The target is a YheU family protein from a Bdellovibrionales bacterium, possibly a single domain of it: MLAITNGNKKDEEYLEIPRARISSPALSSLIEEFILREGTDYGHTETSLEEKKRVVYKQLDSGRVKIVYSLTTQNTTLILSEDLARL

The starting binder is a nanobody, numbered sequentially along its chain: QVQLQESGGGLVQPGGSLRLSCAASGDISNAIFMGWYRQSPGKQRELVATIFSGGDPYHVYSVKGRFTISRENAKNAWYLQMNSLKPEDTGVYYCHALLGARRNSWGQGTQVTVSS

Predicted structure:
Amino acid sequence: MLAITNGNKKDEEYLEIPRARISSPALSSLIEEFILREGTDYGHTETSLEEKKRVVYKQLDSGRVKIVYSLTTQNTTLILSEDLARL
Amino acid sequence: QVQLQESGGGLVQPGGSLRLSCAASGDISNAIFMGWYRQSPGKQRELVATIFSGGDPYHVYSVKGRFTISRENAKNAWYLQMNSLKPEDTGVYYCHALLGARRNSWGQGTQVTVSS
Repeated sequence: MLAITNGNKKDEEYLEIPRARISSPALSSLIEEFILREGTDYGHTETSLEEKKRVVYKQLDSGRVKIVYSLTTQNTTLILSEDLARL
Repeated sequence: QVQLQESGGGLVQPGGSLRLSCAASGDISNAIFMGWYRQSPGKQRELVATIFSGGDPYHVYSVKGRFTISRENAKNAWYLQMNSLKPEDTGVYYCHALLGARRNSWGQGTQVTVSS
């Protein structure tokens, strides 16, 4: 896990959580939380929770997104790898 | 709700050692990671070390080689072995567990004082 600073030492510090170091059950639950937290498109989309999870797993496997934990907000989120690189 | 209890803090001379323990009540089998943070007066809480659910440790640069985090699954506990202590290591040490995307559990803290 890497400590990531967004250029302001006081305000935010992020820790990347390598997906490979999270147990499979914990990762599955975490991904479900990310999907349910976004809570948009109810009733308009026919995409199942399982299909949405599969997309997130694919994005993590390809390295397109990373899991980060904010020490300041104590929240975990997905971030695009290109956005993480600019921090 | 998981409750965490620290022990092992105290007063020690520079160069000394302490071993902190964190005991968890409740299920941490699917925790994402567990760790130790510290806070000096007037400063924000900072990460010291983590251990992932897969068993891999991470230590911040300032303590690498001096501190070692470890986990004992059978006792639902994790530890911070602190060697070669320096005055700048003084602070309140908190154990922590990330149990879900926004589910954090914290101990109440244990004082570590390194004074010549």

All structures and outcomes below are computed predictions, and none has been tested by experiment.

## Design 1: G100S

The starting nanobody is the first reference. Its G100, in CDR3, only grazes target E33. The edit G100S is predicted to be neutral. Serine stays just as loosely associated with E33, so its hydroxyl appears to add little, and the reference is unchanged.

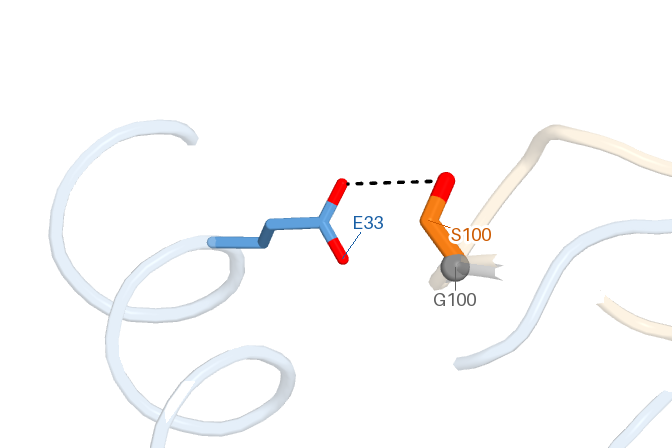
G100S near target E33, with the old side chain in gray, the new one in orange and target residues in blue. Each close-up shows one of several predicted models, with close polar atoms joined by dashes; the text follows the consensus of the predictions, so the two can differ.

## Design 2: N30H and D56N

Binder N30, in CDR1, brushes target S23, P25 and A26, while D56, in CDR2, forms a salt bridge with target R21. With N30H and D56N, the modelled interaction is about as strong as before, and neither edit is kept. Histidine skims A26, and the uncharged asparagine hardly reaches R21. The salt bridge therefore seems dispensable, unless the histidine compensates for it.

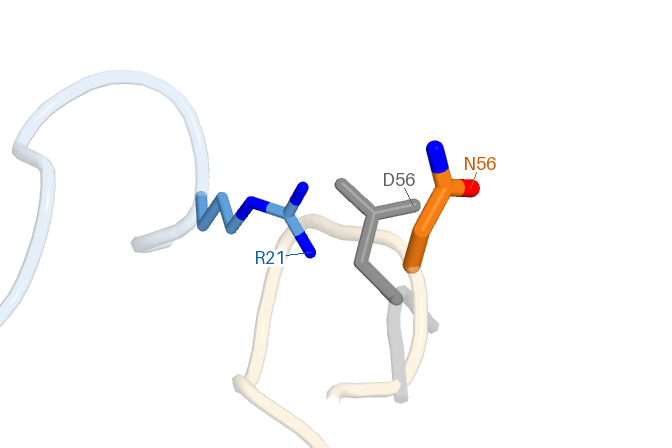
D56N beside target R21.

## Design 3: N30Q and F52I

N30Q changes the same peripheral residue, and F52I replaces a CDR2 ring that lies against target M1, I17, P18 and R21. The pair is computed to be unfavorable and is dropped.

The binder repositions, and I52 retains only M1. Binder Q30, A31 and S53 gain hydrogen bonds to R21, but binder I32 leaves target I22 and L30. Isoleucine probably cannot cover the surface that the broad ring did, although the two edits are not separated.

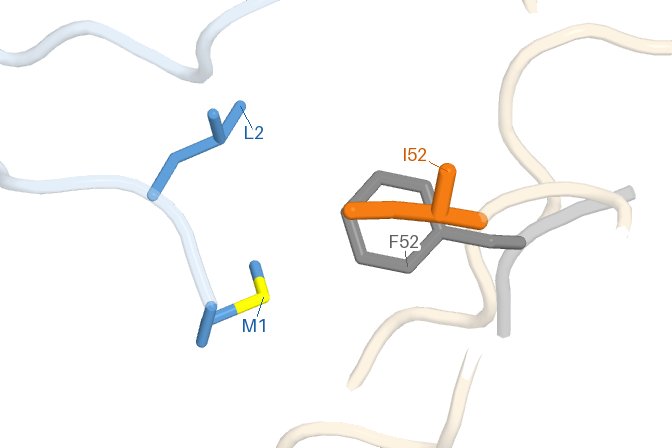
F52I with target M1 and L2, the old binder superimposed on the new pose.

## Design 4: F33L

Binder F33, in CDR1, rests against target I17 and Y69. F33L is expected to enhance affinity, and this design becomes the reference.

Leucine keeps Y69 and gives up I17. Framework Y37 of the binder trades target L71 for a hydrogen bond to Y69 and contact with Q74, while binder L47 moves from L15 to L71. A smaller side chain that is still hydrophobic may let the framework settle more comfortably against the target.

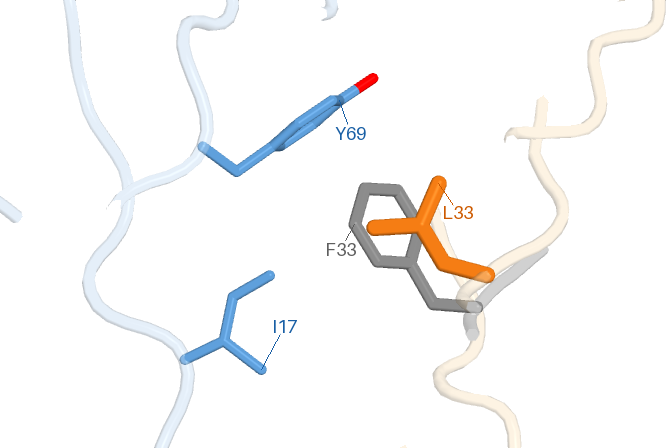
F33L with target I17 and Y69.

## Design 5: L33A and N104D

In the reference, L33 contacts target Y69, and N104, in CDR3, hydrogen-bonds to the backbone of target Q74. Combining L33A with N104D is predicted to be strongly deleterious, and both are discarded.

The binder can no longer be placed reliably, so there are no new contacts to interpret. Alanine may leave a cavity beside Y69, and aspartate cannot donate a side-chain hydrogen bond as asparagine does. Either change could be responsible.

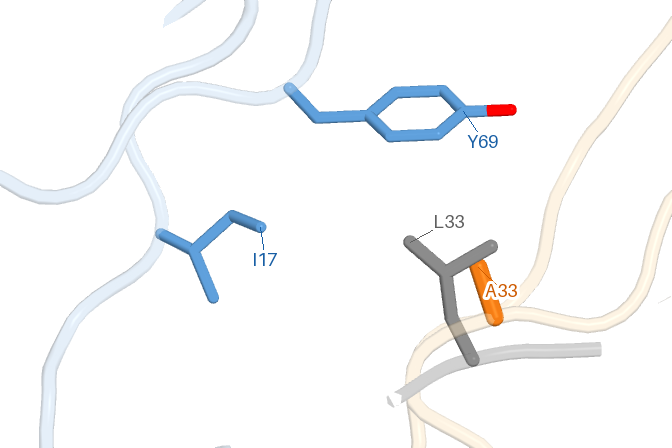
L33A with target I17 and Y69.

## Design 6: Y58M and L98N

Binder Y58, in CDR2, touches target M1 and L15, and L98, in CDR3, lies against Y69. Y58M with L98N comes out level in the prediction, so the reference stands.

Methionine holds L15 but loses M1. Asparagine keeps Y69 and adds hydrogen bonds to target T76 and the Q74 backbone, while binder A101 loses its hold on target E33 and F34. These gains and losses may cancel.

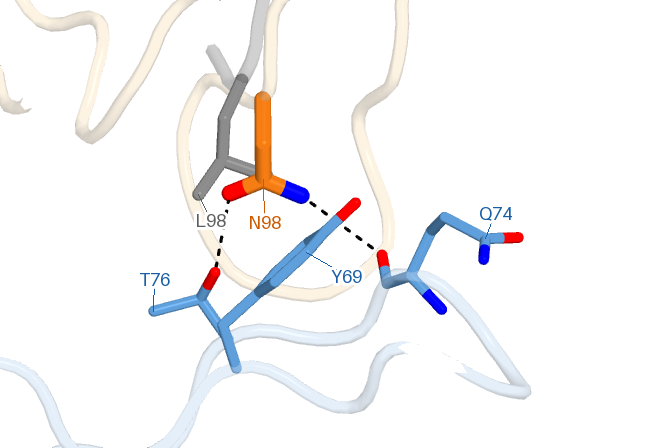
L98N with target Y69, Q74 and T76.

## Design 7: R102S

Binder R102, in CDR3, contacts target N75 and R37, which brings two positive charges close together. R102S is computed to make little difference and is not kept. Serine only brushes R37, Q74 and N75, and binder L33 and Y37 slip away from Y69. Any relief of charge repulsion may be offset by the lost contacts.

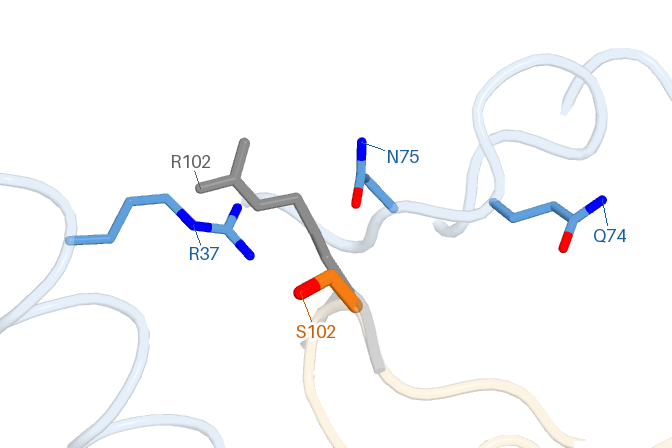
R102S near target R37, Q74 and N75.

## Design 8: S53Q and R102T

Binder S53, in CDR2, hydrogen-bonds to the backbone of target S23, and R102 lies against R37 and N75. With S53Q and R102T, the modelled interaction gets much weaker, and the pair is rejected.

The binder adopts a different placement, with Q53 just reaching R21 and T102 grazing target L30 and T76. Binder I32 loses I22 and L30. Since serine was tolerated at 102, the likelier cause is a glutamine too long for the close backbone contact at 53, though threonine may contribute.

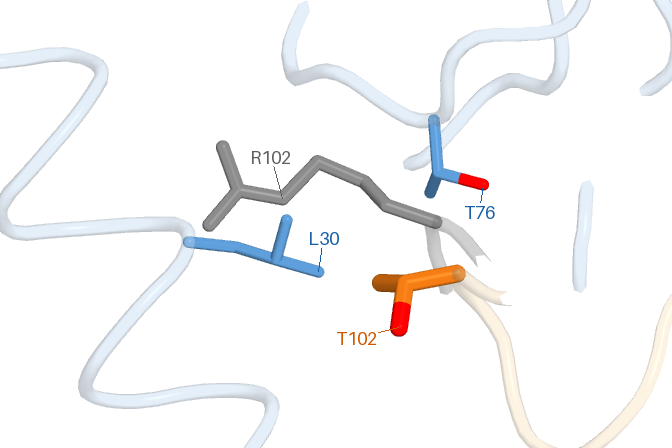
R102T near target L30 and T76, the old binder superimposed on the new pose.

## Design 9: Y58K and R102K

Y58K replaces the ring touching target M1 and L15, and R102K changes the residue beside R37 and N75. This design comes out far behind in the prediction and is set aside.

K58 still reaches M1 and L15, and K102 forms a salt bridge with target E33. However, the binder moves, I32 again leaves I22 and L30, and binder Y37 loses its hydrogen bond to Y69. A charge at the nonpolar site around position 58 may be costly, and the new salt bridge apparently does not make up for the losses.

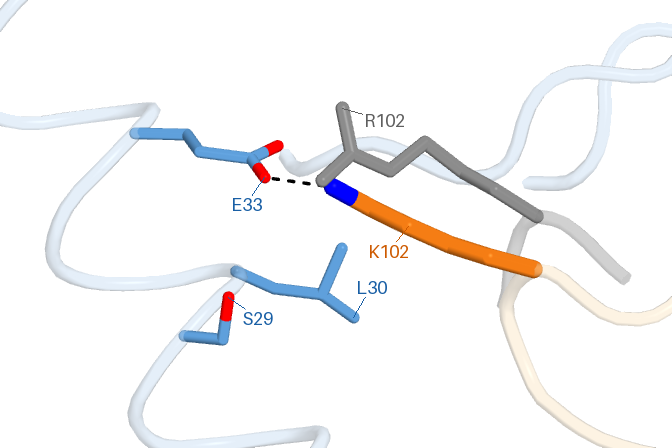
R102K with target S29, L30 and E33, the old binder superimposed on the new pose.

## Design 10: N30I and L98N

In the reference, binder N30 touches target P25, and L98 touches Y69. N30I together with L98N is predicted to be beneficial, and both edits join F33L in the new reference.

I30 lies against target S29, on a helix. N98 again bonds to T76 and the Q74 backbone while keeping Y69. Binder I32 gains A26 and T76, and S53 adds a bond to the S23 side chain, although A101 loses some contacts. Isoleucine plausibly supplies nonpolar surface while asparagine satisfies polar groups on the target strand. L98N gave no net gain alongside Y58M, so neither edit can be credited alone.

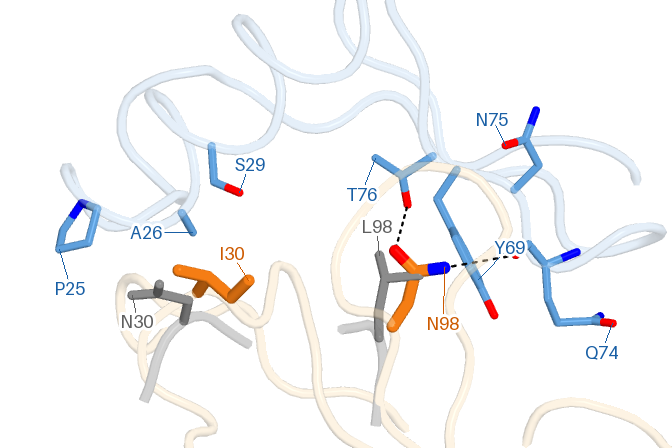
L98N and N30I with target P25, A26, S29, Y69, Q74, N75 and T76.

## Design 11: S53T and R102K

Binder S53 now bonds to both the backbone and side chain of target S23. R102 rests against N75 and hydrogen-bonds to it through its own backbone. S53T with R102K is expected to reduce affinity and is not adopted.

T53 makes no lasting contact, and K102 touches N75 without the hydrogen bond. Threonine retains a hydroxyl, but its extra methyl group may prevent the close approach that serine allows. The lysine could share the cost.

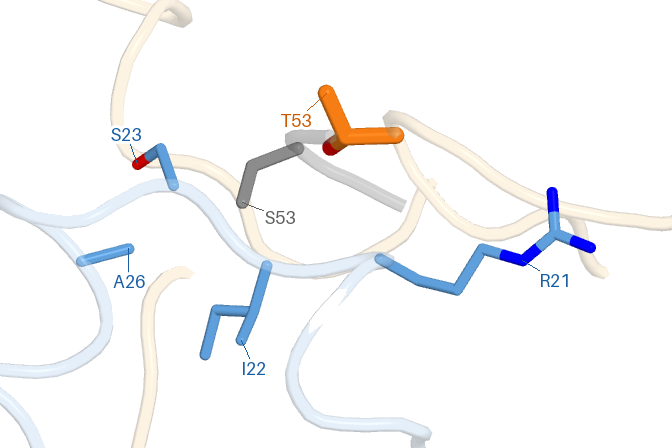
S53T near target R21, I22, S23 and A26.

## Design 12: N98Q and R102T

N98Q lengthens the amide that engages target Y69, Q74 and T76, while R102T shortens the residue on N75. The prediction places this pair behind the reference, which stays.

Glutamine preserves both hydrogen bonds and also reaches N75. However, T102 lacks the backbone bond to N75, and binder I32 loses A26. The longer side chain may nudge the neighboring loops out of place, but its effect cannot be separated from that of threonine.

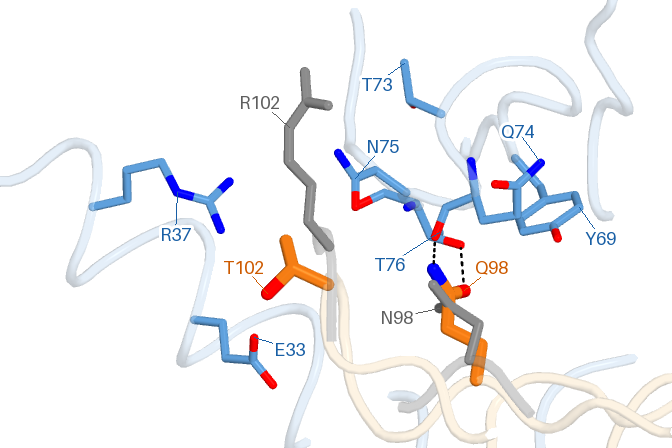
N98Q and R102T with target E33, R37, Y69, T73, Q74, N75 and T76.

## Design 13: G100S

In the current reference, binder G100 lightly touches target L30, E33 and T76. G100S leaves the expected affinity essentially unchanged and is not carried forward. This time serine hydrogen-bonds to E33, but binder I32 loses I22, A26 and L30. The polar gain seems to be paid for in hydrophobic contact.

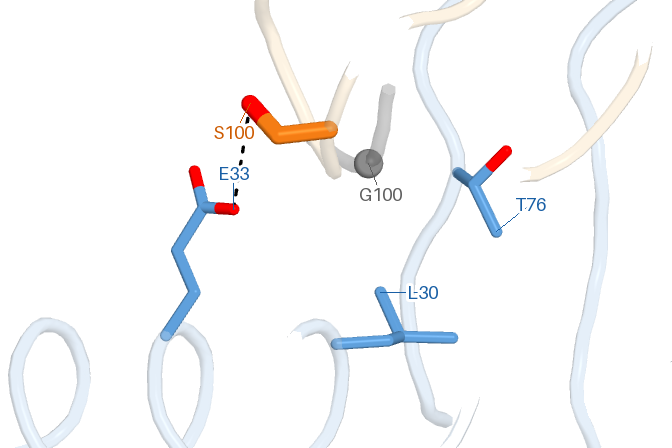
G100S with target L30, E33 and T76.

## Design 14: G54L and D56S

Binder G54, in CDR2, makes a backbone-to-backbone hydrogen bond with target R21, whose side chain pairs with D56. G54L with D56S is predicted to be neutral, and the reference is retained.

Leucine preserves the backbone bond and adds contact with R21, I22 and S23. S56 replaces the salt bridge with a hydrogen bond, while binder S53 loses its bond to the S23 side chain. As in design 2, a charge at position 56 appears optional.

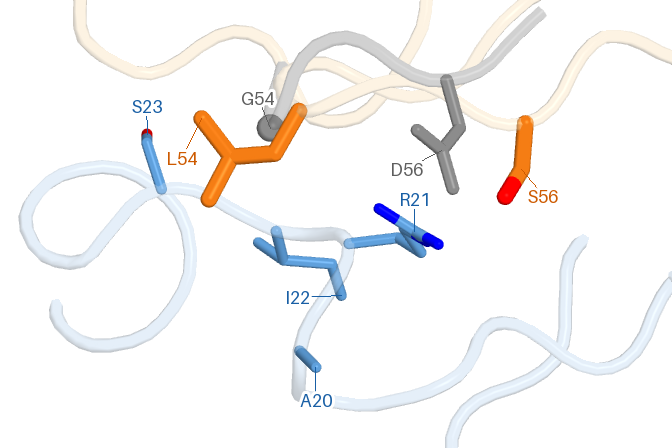
G54L and D56S with target A20, R21, I22 and S23.

## Design 15: N98R

Binder N98 sits against target Y69 and bonds to Q74 and T76. The single edit N98R is computed to be highly unfavorable and is discarded.

Arginine keeps these contacts and adds N75, so its own partners do not explain the result. Nearby, binder A101 loses its backbone bond with T76, I32 loses A26, and R102 leaves N75 to approach the like-charged target R37. A long, charged side chain probably distorts CDR3 at this site.

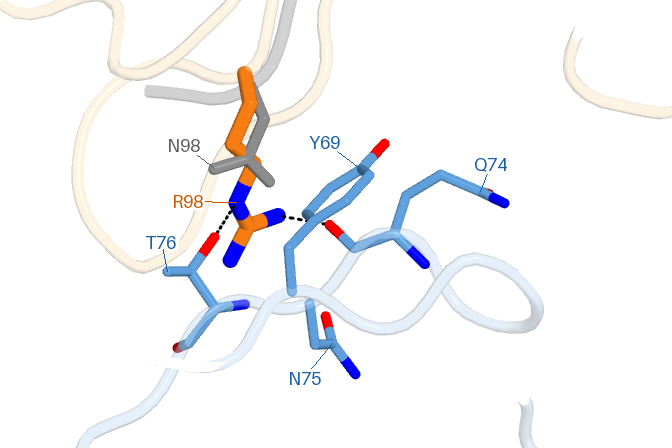
N98R with target Y69, Q74, N75 and T76.

## Design 16: I30G and P57T

Binder I30 contacts target S29, whereas P57, in CDR2, has no consistent partner on the target. The modelled interaction gets weaker with I30G and P57T, so neither is kept.

G30 merely skims A26, T57 remains out of contact, and binder S53 loses its bond to the S23 side chain. Lost packing against the helix is a plausible cause. Both edits may also make their loops more flexible.

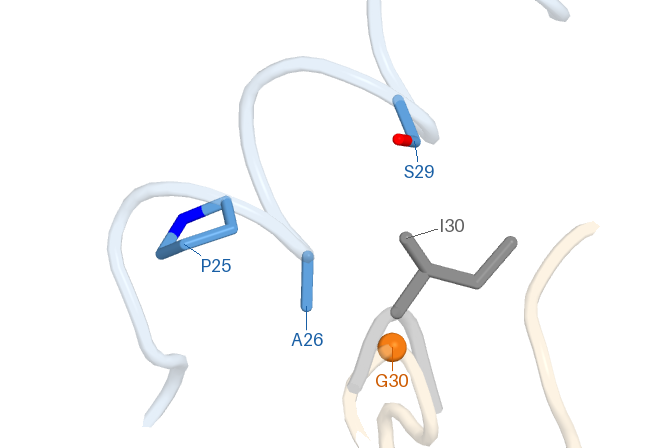
I30G near target P25, A26 and S29.

## Design 17: T50R and R102K

Binder T50, in CDR2, makes slight contact with target L15, and R102 engages N75. T50R plus R102K is predicted to be deleterious, leaving the reference in place.

R50 finds no stable partner, and K102 again lacks the backbone bond to N75. Binder L47, Y58 and W106 lose target L71, L15 and Q74, respectively. Arginine may crowd this largely nonpolar region, although the W106 contact also vanished in design 11, which shares R102K.

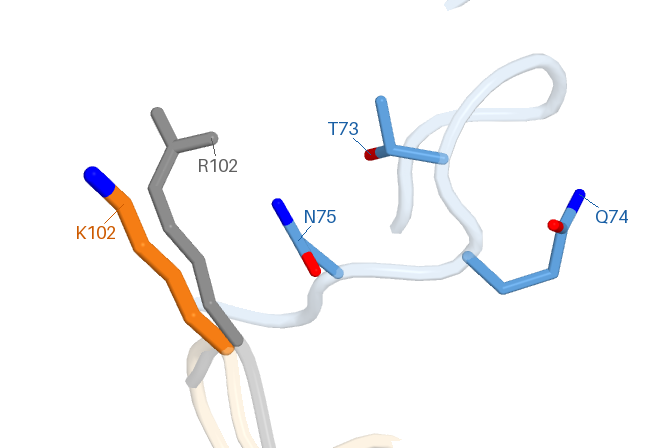
R102K with target T73, Q74 and N75.

## Design 18: N98L and R103S

N98L restores leucine at the position that bonds to target Q74 and T76. R103S replaces a CDR3 arginine that forms a salt bridge with target E33. Together they are expected to reduce affinity, and they are not adopted.

Leucine retains only Y69, S103 falls out of contact, and binder I32 loses A26 and T76. Binder A101 regains several contacts, apparently too little to replace the missing polar interactions. How the cost divides between the edits is unresolved.

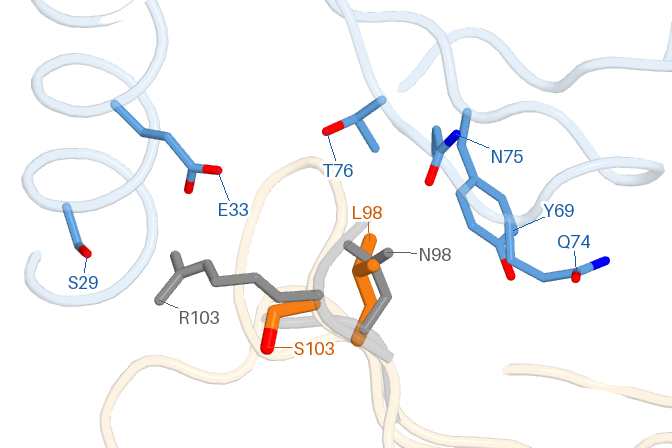
N98L and R103S with target S29, E33, Y69, Q74, N75 and T76.

## What the target wants from a binder

The best design overall is design 10, which carries N30I, F33L and L98N. It comes out far ahead of the starting nanobody in the prediction, with a confidently modelled interface.

Its sequence is: QVQLQESGGGLVQPGGSLRLSCAASGDISIAILMGWYRQSPGKQRELVATIFSGGDPYHVYSVKGRFTISRENAKNAWYLQMNSLKPEDTGVYYCHANLGARRNSWGQGTQVTVSS

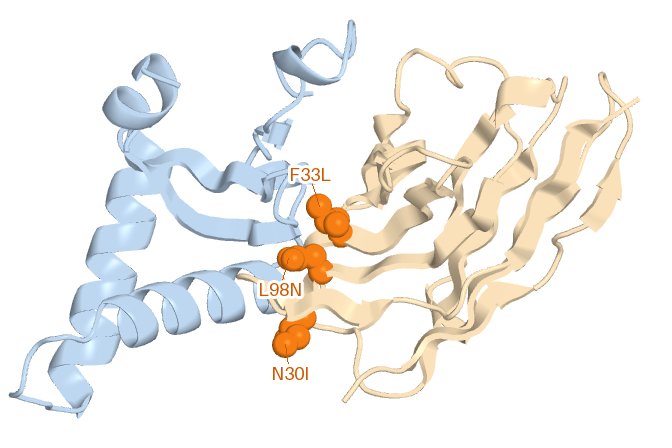
The final complex, with the target in pale blue, the binder in pale orange and side chains that differ from the start as orange spheres.

The predictions favor hydrophobic side chains in CDR1. Binder I30 meets target S29, and I32, though never edited, spans I22, A26, L30 and T76. At position 33, leucine is preferred to phenylalanine against target Y69, the only gain traced to a single edit. Framework Y37, L47 and W106 complete this face at target Y69, L71 and Q74.

In CDR2, the predictions favor keeping the F52 ring over target M1, I17 and R21, a small serine at 53 beside S23, and an uncharged residue at 58 against M1 and L15. These preferences rest on paired edits. Positions 54 and 56 appear more permissive.

In CDR3, the favored residue at 98 is a short, neutral amide that bonds to target Q74 and T76. Binder A101, R102 and N104 add hydrogen bonds along the same strand, and R103 pairs with target E33. Serine brings no predicted gain at 100, nor at 102 in the one background tested.

The clearest edit to avoid is arginine at 98. With less certainty, the predictions also disfavor larger residues at 53, positive charges at 50 or 58, lysine or threonine at 102, and L33A combined with N104D. A new hydrogen bond or salt bridge offers little predicted benefit when it comes with the loss of the hydrophobic contacts around binder I32.